User: What surface of Vibrio pseudoazurin does this 81-residue minibinder cover?

Target: MKKYLLLVSLLLQSTSLIAQEHKIKMLDFGKDGGMVFEPGFIAAEPGDKITFIPTTSGHFVRSSLVPNGATEWLSTMDEEYSITVEKEGVYVYYCPPHLSMAMLGVIQVGKASGKIQVTEKMKSFNRRQIMNKQRIWSYLEQVEWTEK

Starting binder: DKIERIKKYIDFLLFDMFKKIEKYFIKNGEEEKLEKFKERIGAFWYRFFFLMRNKASEKVLIAFLRKLQAFRRRLMKFLSQ

A model of the two together, with the target as the first chain:
Amino acid sequence: MKKYLLLVSLLLQSTSLIAQEHKIKMLDFGKDGGMVFEPGFIAAEPGDKITFIPTTSGHFVRSSLVPNGATEWLSTMDEEYSITVEKEGVYVYYCPPHLSMAMLGVIQVGKASGKIQVTEKMKSFNRRQIMNKQRIWSYLEQVEWTEK
Amino acid sequence: DKIERIKKYIDFLLFDMFKKIEKYFIKNGEEEKLEKFKERIGAFWYRFFFLMRNKASEKVLIAFLRKLQAFRRRLMKFLSQ
Repeated sequence: MKKYLLLVSLLLQSTSLIAQEHKIKMLDFGKDGGMVFEPGFIAAEPGDKITFIPTTSGHFVRSSLVPNGATEWLSTMDEEYSITVEKEGVYVYYCPPHLSMAMLGVIQVGKASGKIQVTEKMKSFNRRQIMNKQRIWSYLEQVEWTEK
Repeated sequence: DKIERIKKYIDFLLFDMFKKIEKYFIKNGEEEKLEKFKERIGAFWYRFFFLMRNKASEKVLIAFLRKLQAFRRRLMKFLSQ
């Protein structure tokens, strides 16, 4: 009986290594207002798949910030677009025709560091937004940083 | 269908005006002079969101579009100096 408890514990630990798929809708209107990726913030692990769903037309995905060594993202208009995230850190992405309306999102993959550097880069990015200027900050507040 | 085309055109005009303000700023650097136009574009966008959320009629959207086009003409005249 004690050996079976050990085997179950090992099996439960191994399930944390199974890659997951995260679906993000591209919407004209969502819970966070107009022109949104929904959910706007997600936490993922290395090896997870991110799939952008063109639920309404007129949207595509471009990365604004990726961790060092990660591949930058660019989809085509109305494409159901999938990527596998391998590098740990903070990813920020947006819909290019709707940048001024803060159609953007944040993904944390595993551990996130470099809060000061990320924040400074996003201040420059935020100047290109006319409305919903607090949206990027409300998503970045959900990141769990490993450094102070 | 006609309502959807009107909405997409309004969306394009708002995007185009923002793009042109950025281009003007890069060339001239006059952020302070542009702030009133940026505030107005923001106001148009919030009003457009309100109209879309409340499923505004074709007639209401056309009236909004005419106001937006009038503002756009003033902006384009300013930017052409």

Model: Mostly loops. The binder's first helix runs past target S57, P97, H98 and S100 to R128, while its second covers a hydrophobic patch of target F29, M35, M101 and M131. All structures and outcomes here are computed predictions, not laboratory measurements.

User: Binder E22 forms a salt bridge with target R128, and binder W45 rests against target M35, M101 and M131. What affinity change is expected from E22K with W45L?

Model: A large decrease, with no reliable bound arrangement. Lysine may repel target R128, though this variant doesn't separate the edits.

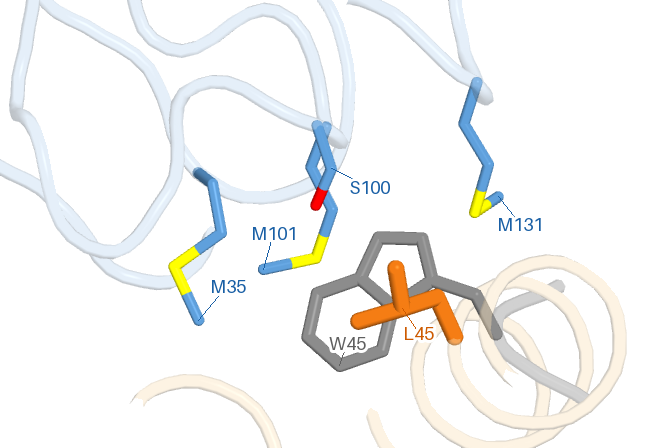
W45L beside target M35, M101 and M131, with the old side chain gray, the new one orange and target residues blue. Only one of the repeated predictions is pictured each time, with dashes for its possible hydrogen bonds; a bond that most other predictions lack is treated as absent in the text.

User: Binder K8 hydrogen-bonds to target S57, and binder F15 touches target P97. Is predicted binding better after K8L and F15T?

Model: No, far worse, and the binder's placement is uncertain. Leucine's side chain cannot hydrogen-bond, and threonine probably covers less of the proline.

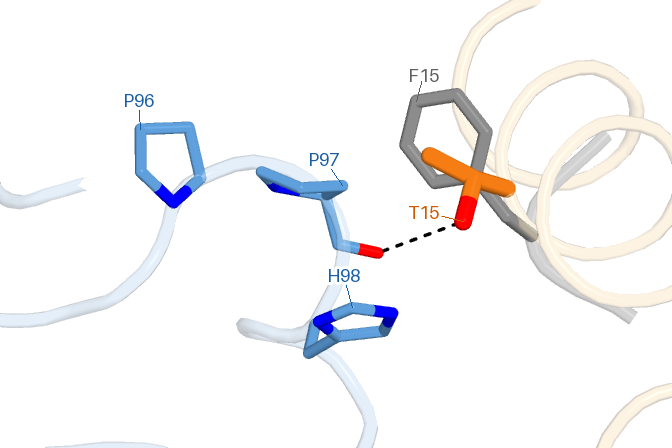
F15T beside target P96, P97 and H98.

User: Binder F18 lies against target S100, R128 and I130. Evaluate F18Y with E22K at the neighboring salt bridge.

Model: A much worse predicted binder, without a dependable fit. Charge reversal is again a suspect, though the added hydroxyl could also interfere.

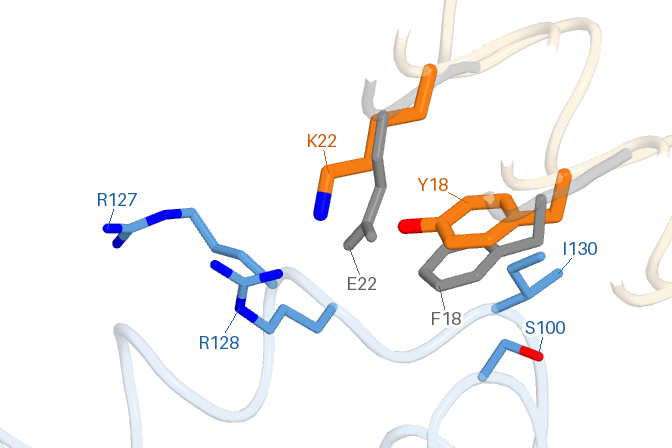
F18Y and E22K near target S100, R127, R128 and I130.

User: What is predicted for F15M by target P97, W45L by the target methionines, and E31D in a binder loop without lasting contact?

Model: Decline, a steep one. No clear interface emerges, perhaps because flexible methionine replaces the ring against target P97 poorly.

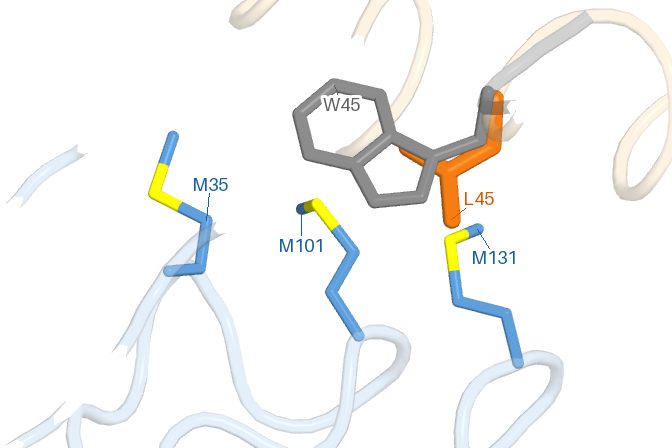
W45L overlaid on the earlier design's pose, near target M35, M101 and M131.

User: Binder D11 hydrogen-bonds to target H98, binder K38 grazes target I130, and binder F49 meets target F29, G34 and M35. How should affinity change with D11F, K38T and F49Y?

Model: A large decrease is predicted, with the docking unresolved. Swapping a small hydrogen-bond acceptor for a bulky ring may contribute.

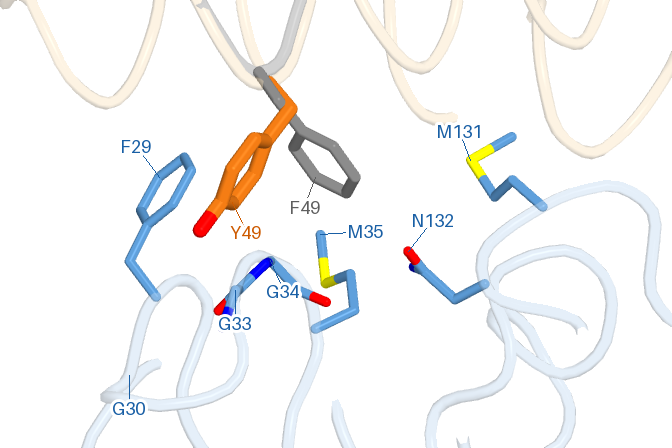
F49Y overlaid on the earlier design's pose, near target F29, G34 and M35.

User: Is predicted binding better with only the loop edit E31D and W45L at the target methionines?

Model: Better, yes, and this becomes the running best. Binder L45 touches target M101, I130 and M131, and binder F49 gains target M131. The smaller leucine may let helix 2 settle differently, although E31D could contribute. The earlier variant with both edits differed only by F15M, which implicates that edit in its decline.

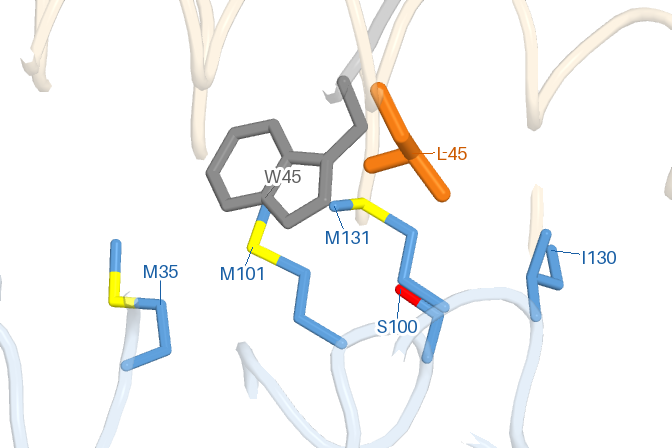
W45L among target M35, M101, I130 and M131.

User: Building on that, evaluate E22Q, Y46F and F49I. Binder E22 pairs with target R128, binder Y46 touches target M131, and binder F49 meets target F29, G34 and M131.

Model: A far worse predicted binder, with no trustworthy placement. Losing the charge, the hydroxyl or the ring could each matter.

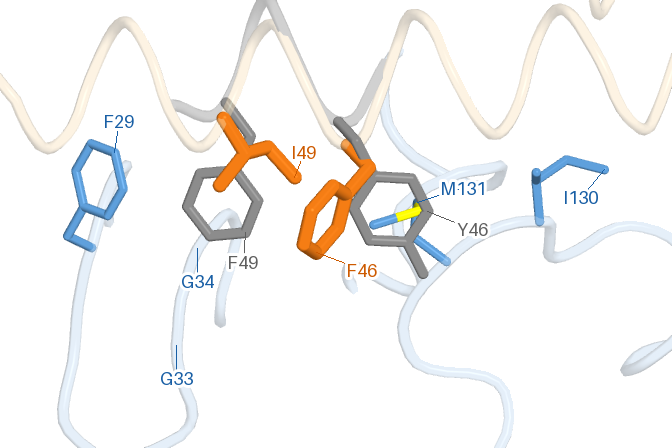
F49I and Y46F near target F29, G34 and M131.

User: Binder R53 leans on target F29. What's the predicted verdict on R53M with D11I and F15Q, which face target H98 and P97?

Model: Decline, and a large one, leaving no settled complex. A greasy residue at the histidine and a polar one at the proline plausibly mismatch both partners.

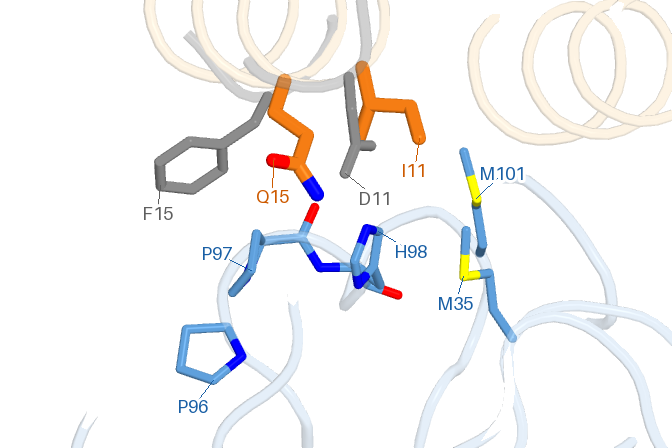
D11I and F15Q overlaid on the earlier design's pose, near target P96, P97 and H98.

User: What affinity change is expected from K8L, L45I and F48W? Binder K8 bonds to target S57, binder L45 meets target M101, I130 and M131, and binder F48 has no consistent partner.

Model: A sharp decrease, with uncertain geometry. Isoleucine's branching near the backbone or tryptophan's bulk might disturb helix 2, and K8L may contribute.

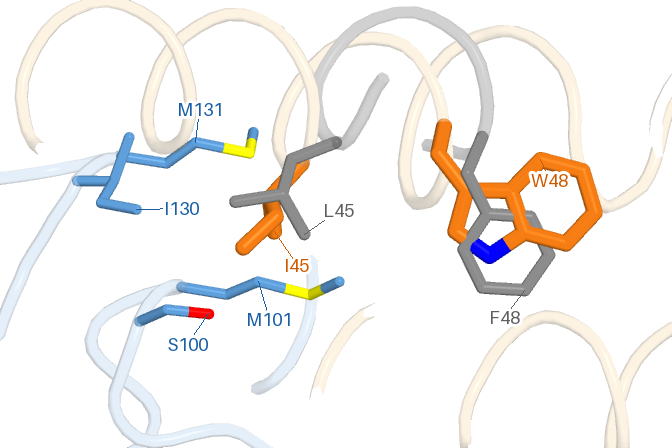
L45I and F48W overlaid on the earlier design's pose, near target M101, I130 and M131.

User: Binder F18 covers target S100, R128 and I130, and binder M52 touches target F29. Is predicted binding better after F18D and M52Q?

Model: Not better; about unchanged, so neither edit is kept. Binder D18 takes over the salt bridge to target R128 from binder E22, perhaps offsetting the lost ring, and binder Q52 still touches target F29. Binder E4 replaces K8 in bonding to target S57, while binder F15 and F25 gain target P96 and R127, respectively.

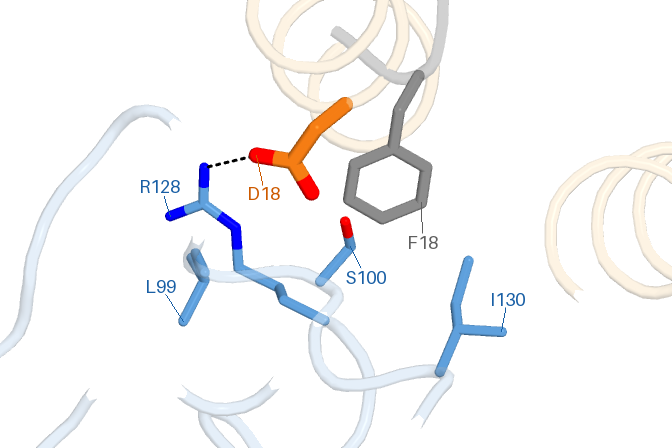
F18D near target S100, R128 and I130.

User: Evaluate G42N and F48M in helix 2. Binder G42 only brushes target I130, and binder F48 makes no regular contact.

Model: A much worse predicted binder, with no clear docking. Asparagine may crowd target I130, but such sparse contacts explain little.

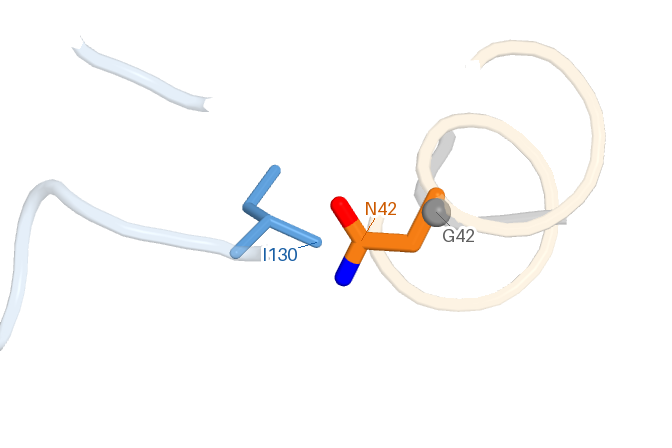
G42N overlaid on the earlier design's pose, beside target I130.

User: Give a word for the predicted effect of F18M, by target S100, R128 and I130, with E30K and F78E, which lack stable contacts in the binder's loop and third helix.

Model: Decline, a severe one, with the interface undefined. Methionine may fit poorly, or the new charges may unsettle the binder itself.

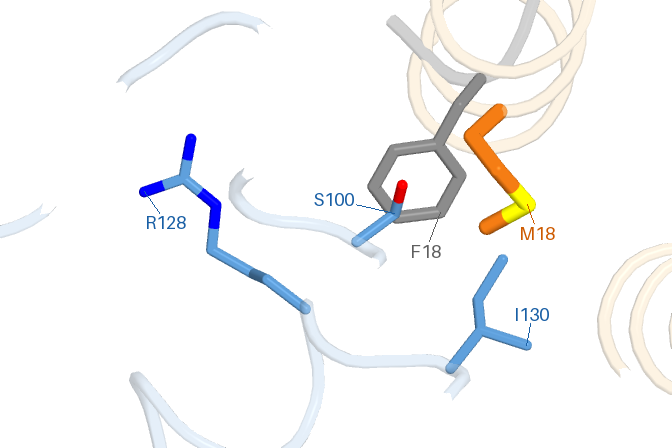
F18M near target S100, R128 and I130.

User: What affinity change is expected from F15Y at target P97, plus F49S and R53M, both at target F29?

Model: A large decrease, with no convincing complex. Serine is probably too small and polar for the hydrophobic patch, though its effect isn't isolated.

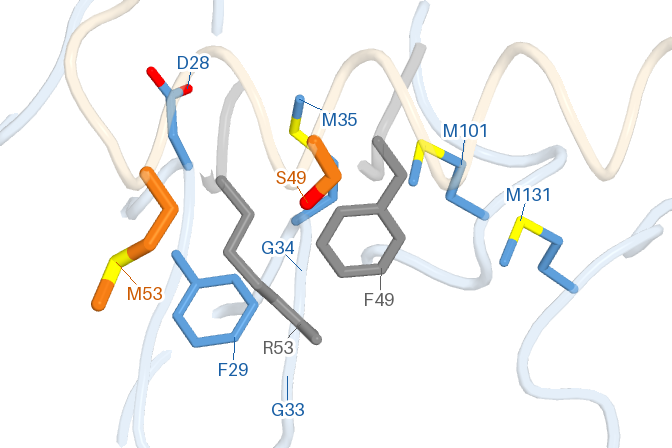
F49S and R53M near target F29, G34, M35 and M131.

User: Is predicted binding better after F15Y, F18M and Y46D? The original rings touch target P97, the area around target R128, and target M131, respectively.

Model: No, much worse, and no placement is reliable. Aspartate likely suits target M131 poorly, and the other edits may disrupt helix 1's packing.

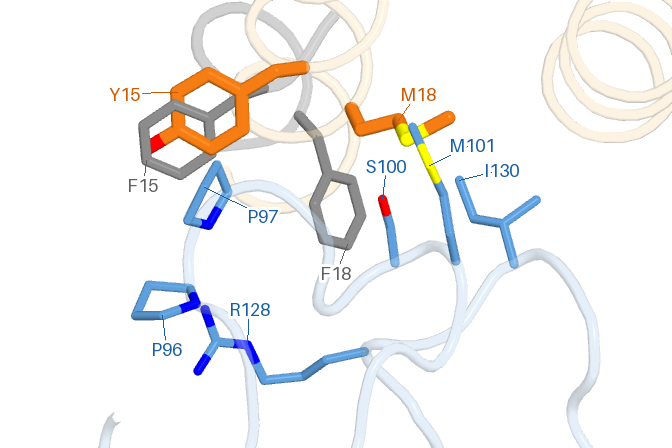
F18M and F15Y near target P97, S100, R128 and I130.

User: Binder E4 and I41 only skim target S57 and I130, respectively. Evaluate E4K with I41V.

Model: A far worse predicted binder, lacking a defined interface. Those faint contacts don't explain the loss.

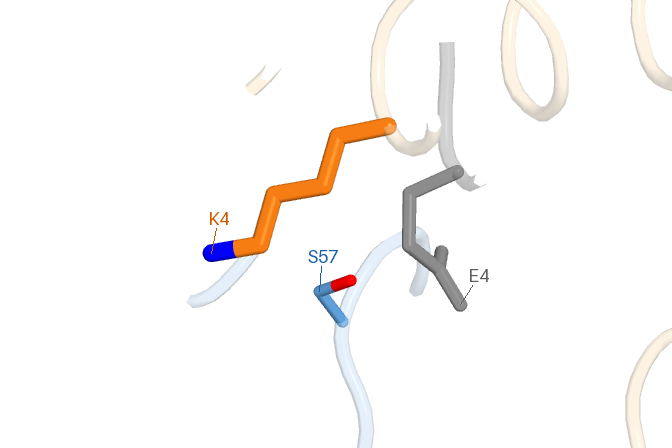
E4K beside target S57.

User: Binder I26, in helix 1, has no persistent contact; binder F49 meets target F29, G34 and M131; binder R53 touches target F29. Sum up the prediction for I26L, F49M and R53K.

Model: Improvement, a large one, and all three edits join the running best. Binder M49 nestles against target F29, M35 and M101, binder K53 keeps target F29, and binder F15 gains target P96. Binder L26 still has no regular partner. Flexible methionine may follow the patch better than a rigid ring, but no edit can take sole credit.

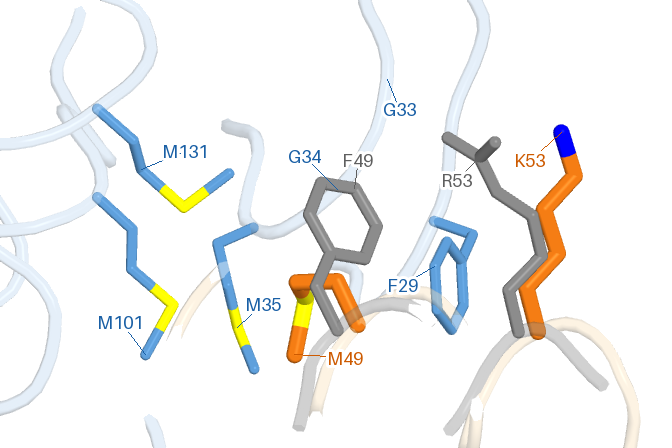
F49M and R53K near target F29, M35 and M101.

User: What affinity change is expected from adding E39K and M52L? Binder E39 has no lasting contact, and binder M52 touches target F29.

Model: A large decrease, although the binder still docks. Binder L52 keeps target F29, binder M49 gains target M131, and the bond to target S57 passes from binder K8 to E4. These shifts don't readily explain the drop.

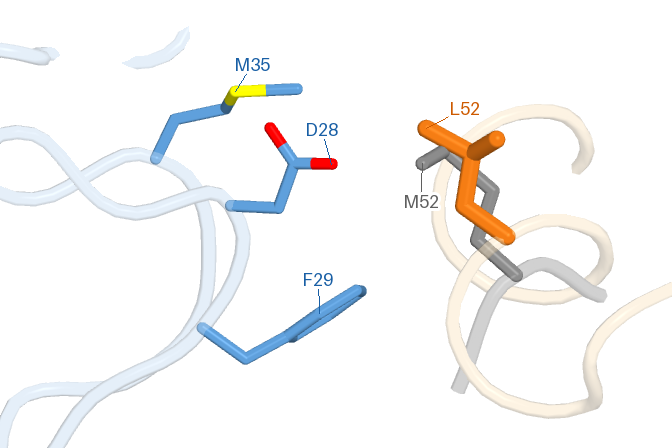
M52L near target D28, F29 and M35.

User: Binder D11 bonds to target H98, binder K38 grazes target R127 and I130, and binder G42 brushes target I130. Is predicted binding better after D11A, K38V and G42Q?

Model: No, far worse, with no dependable arrangement. Losing the histidine bond or crowding target I130 could be responsible.

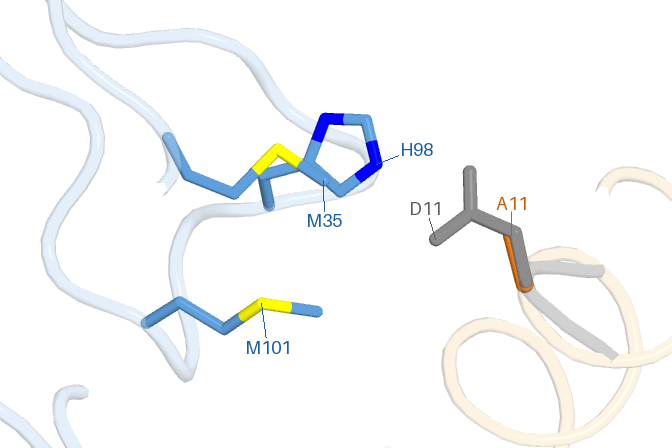
D11A overlaid on the earlier design's pose, near target M35, H98 and M101.

User: Binder F15 covers target P96 and P97, and binder Y46 touches target M131. Evaluate F15I with Y46I.

Model: A much worse predicted binder, its position unresolved. Branched isoleucines probably cannot reproduce the flat faces of those rings.

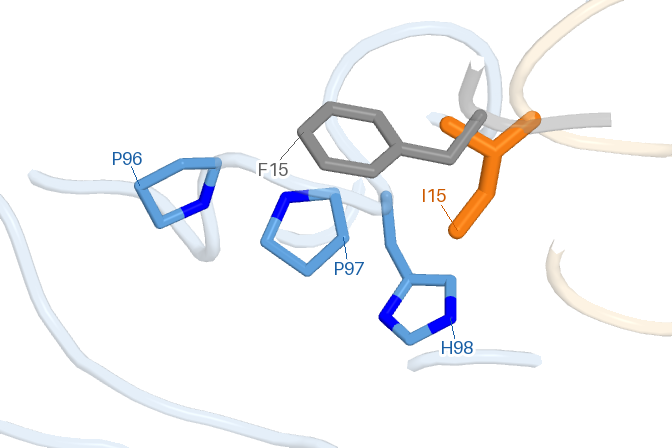
F15I beside target P96, P97 and H98.

User: Which design is best overall?

Model: The one carrying I26L, E31D, W45L, F49M and R53K. It is predicted to bind far better than the start, with a confidently modelled interface.

Final binder: DKIERIKKYIDFLLFDMFKKIEKYFLKNGEDEKLEKFKERIGAFLYRFMFLMKNKASEKVLIAFLRKLQAFRRRLMKFLSQ

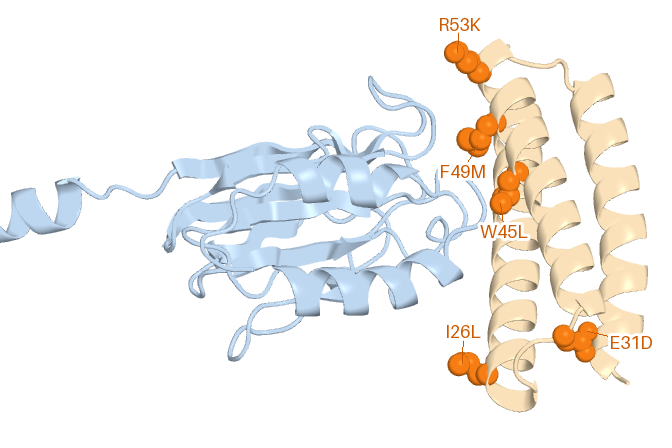
The final complex, with the target pale blue, the binder pale orange and side chains that differ from the start as orange spheres.

User: What does this target want from a binder?

Model: On binder helix 1, the predictions favor hydrogen-bonding K8 and D11 for target S57 and H98, a phenylalanine at 15 for target P96 and P97, and an acid near target R128. Binder E22 supplies that acid while F18 packs alongside, though a variant with D18 fares similarly.

On binder helix 2, they favor medium-sized hydrophobic L45 and M49 against the target methionines, aromatic Y46 on target M131, and the long chains of M52 and K53 on target F29.

They disfavor replacing binder F15. Less certainly, because those edits come in groups, they also disfavor a nonpolar residue at binder position 11, lysine at 22, larger residues at 42, and serine or isoleucine at 49.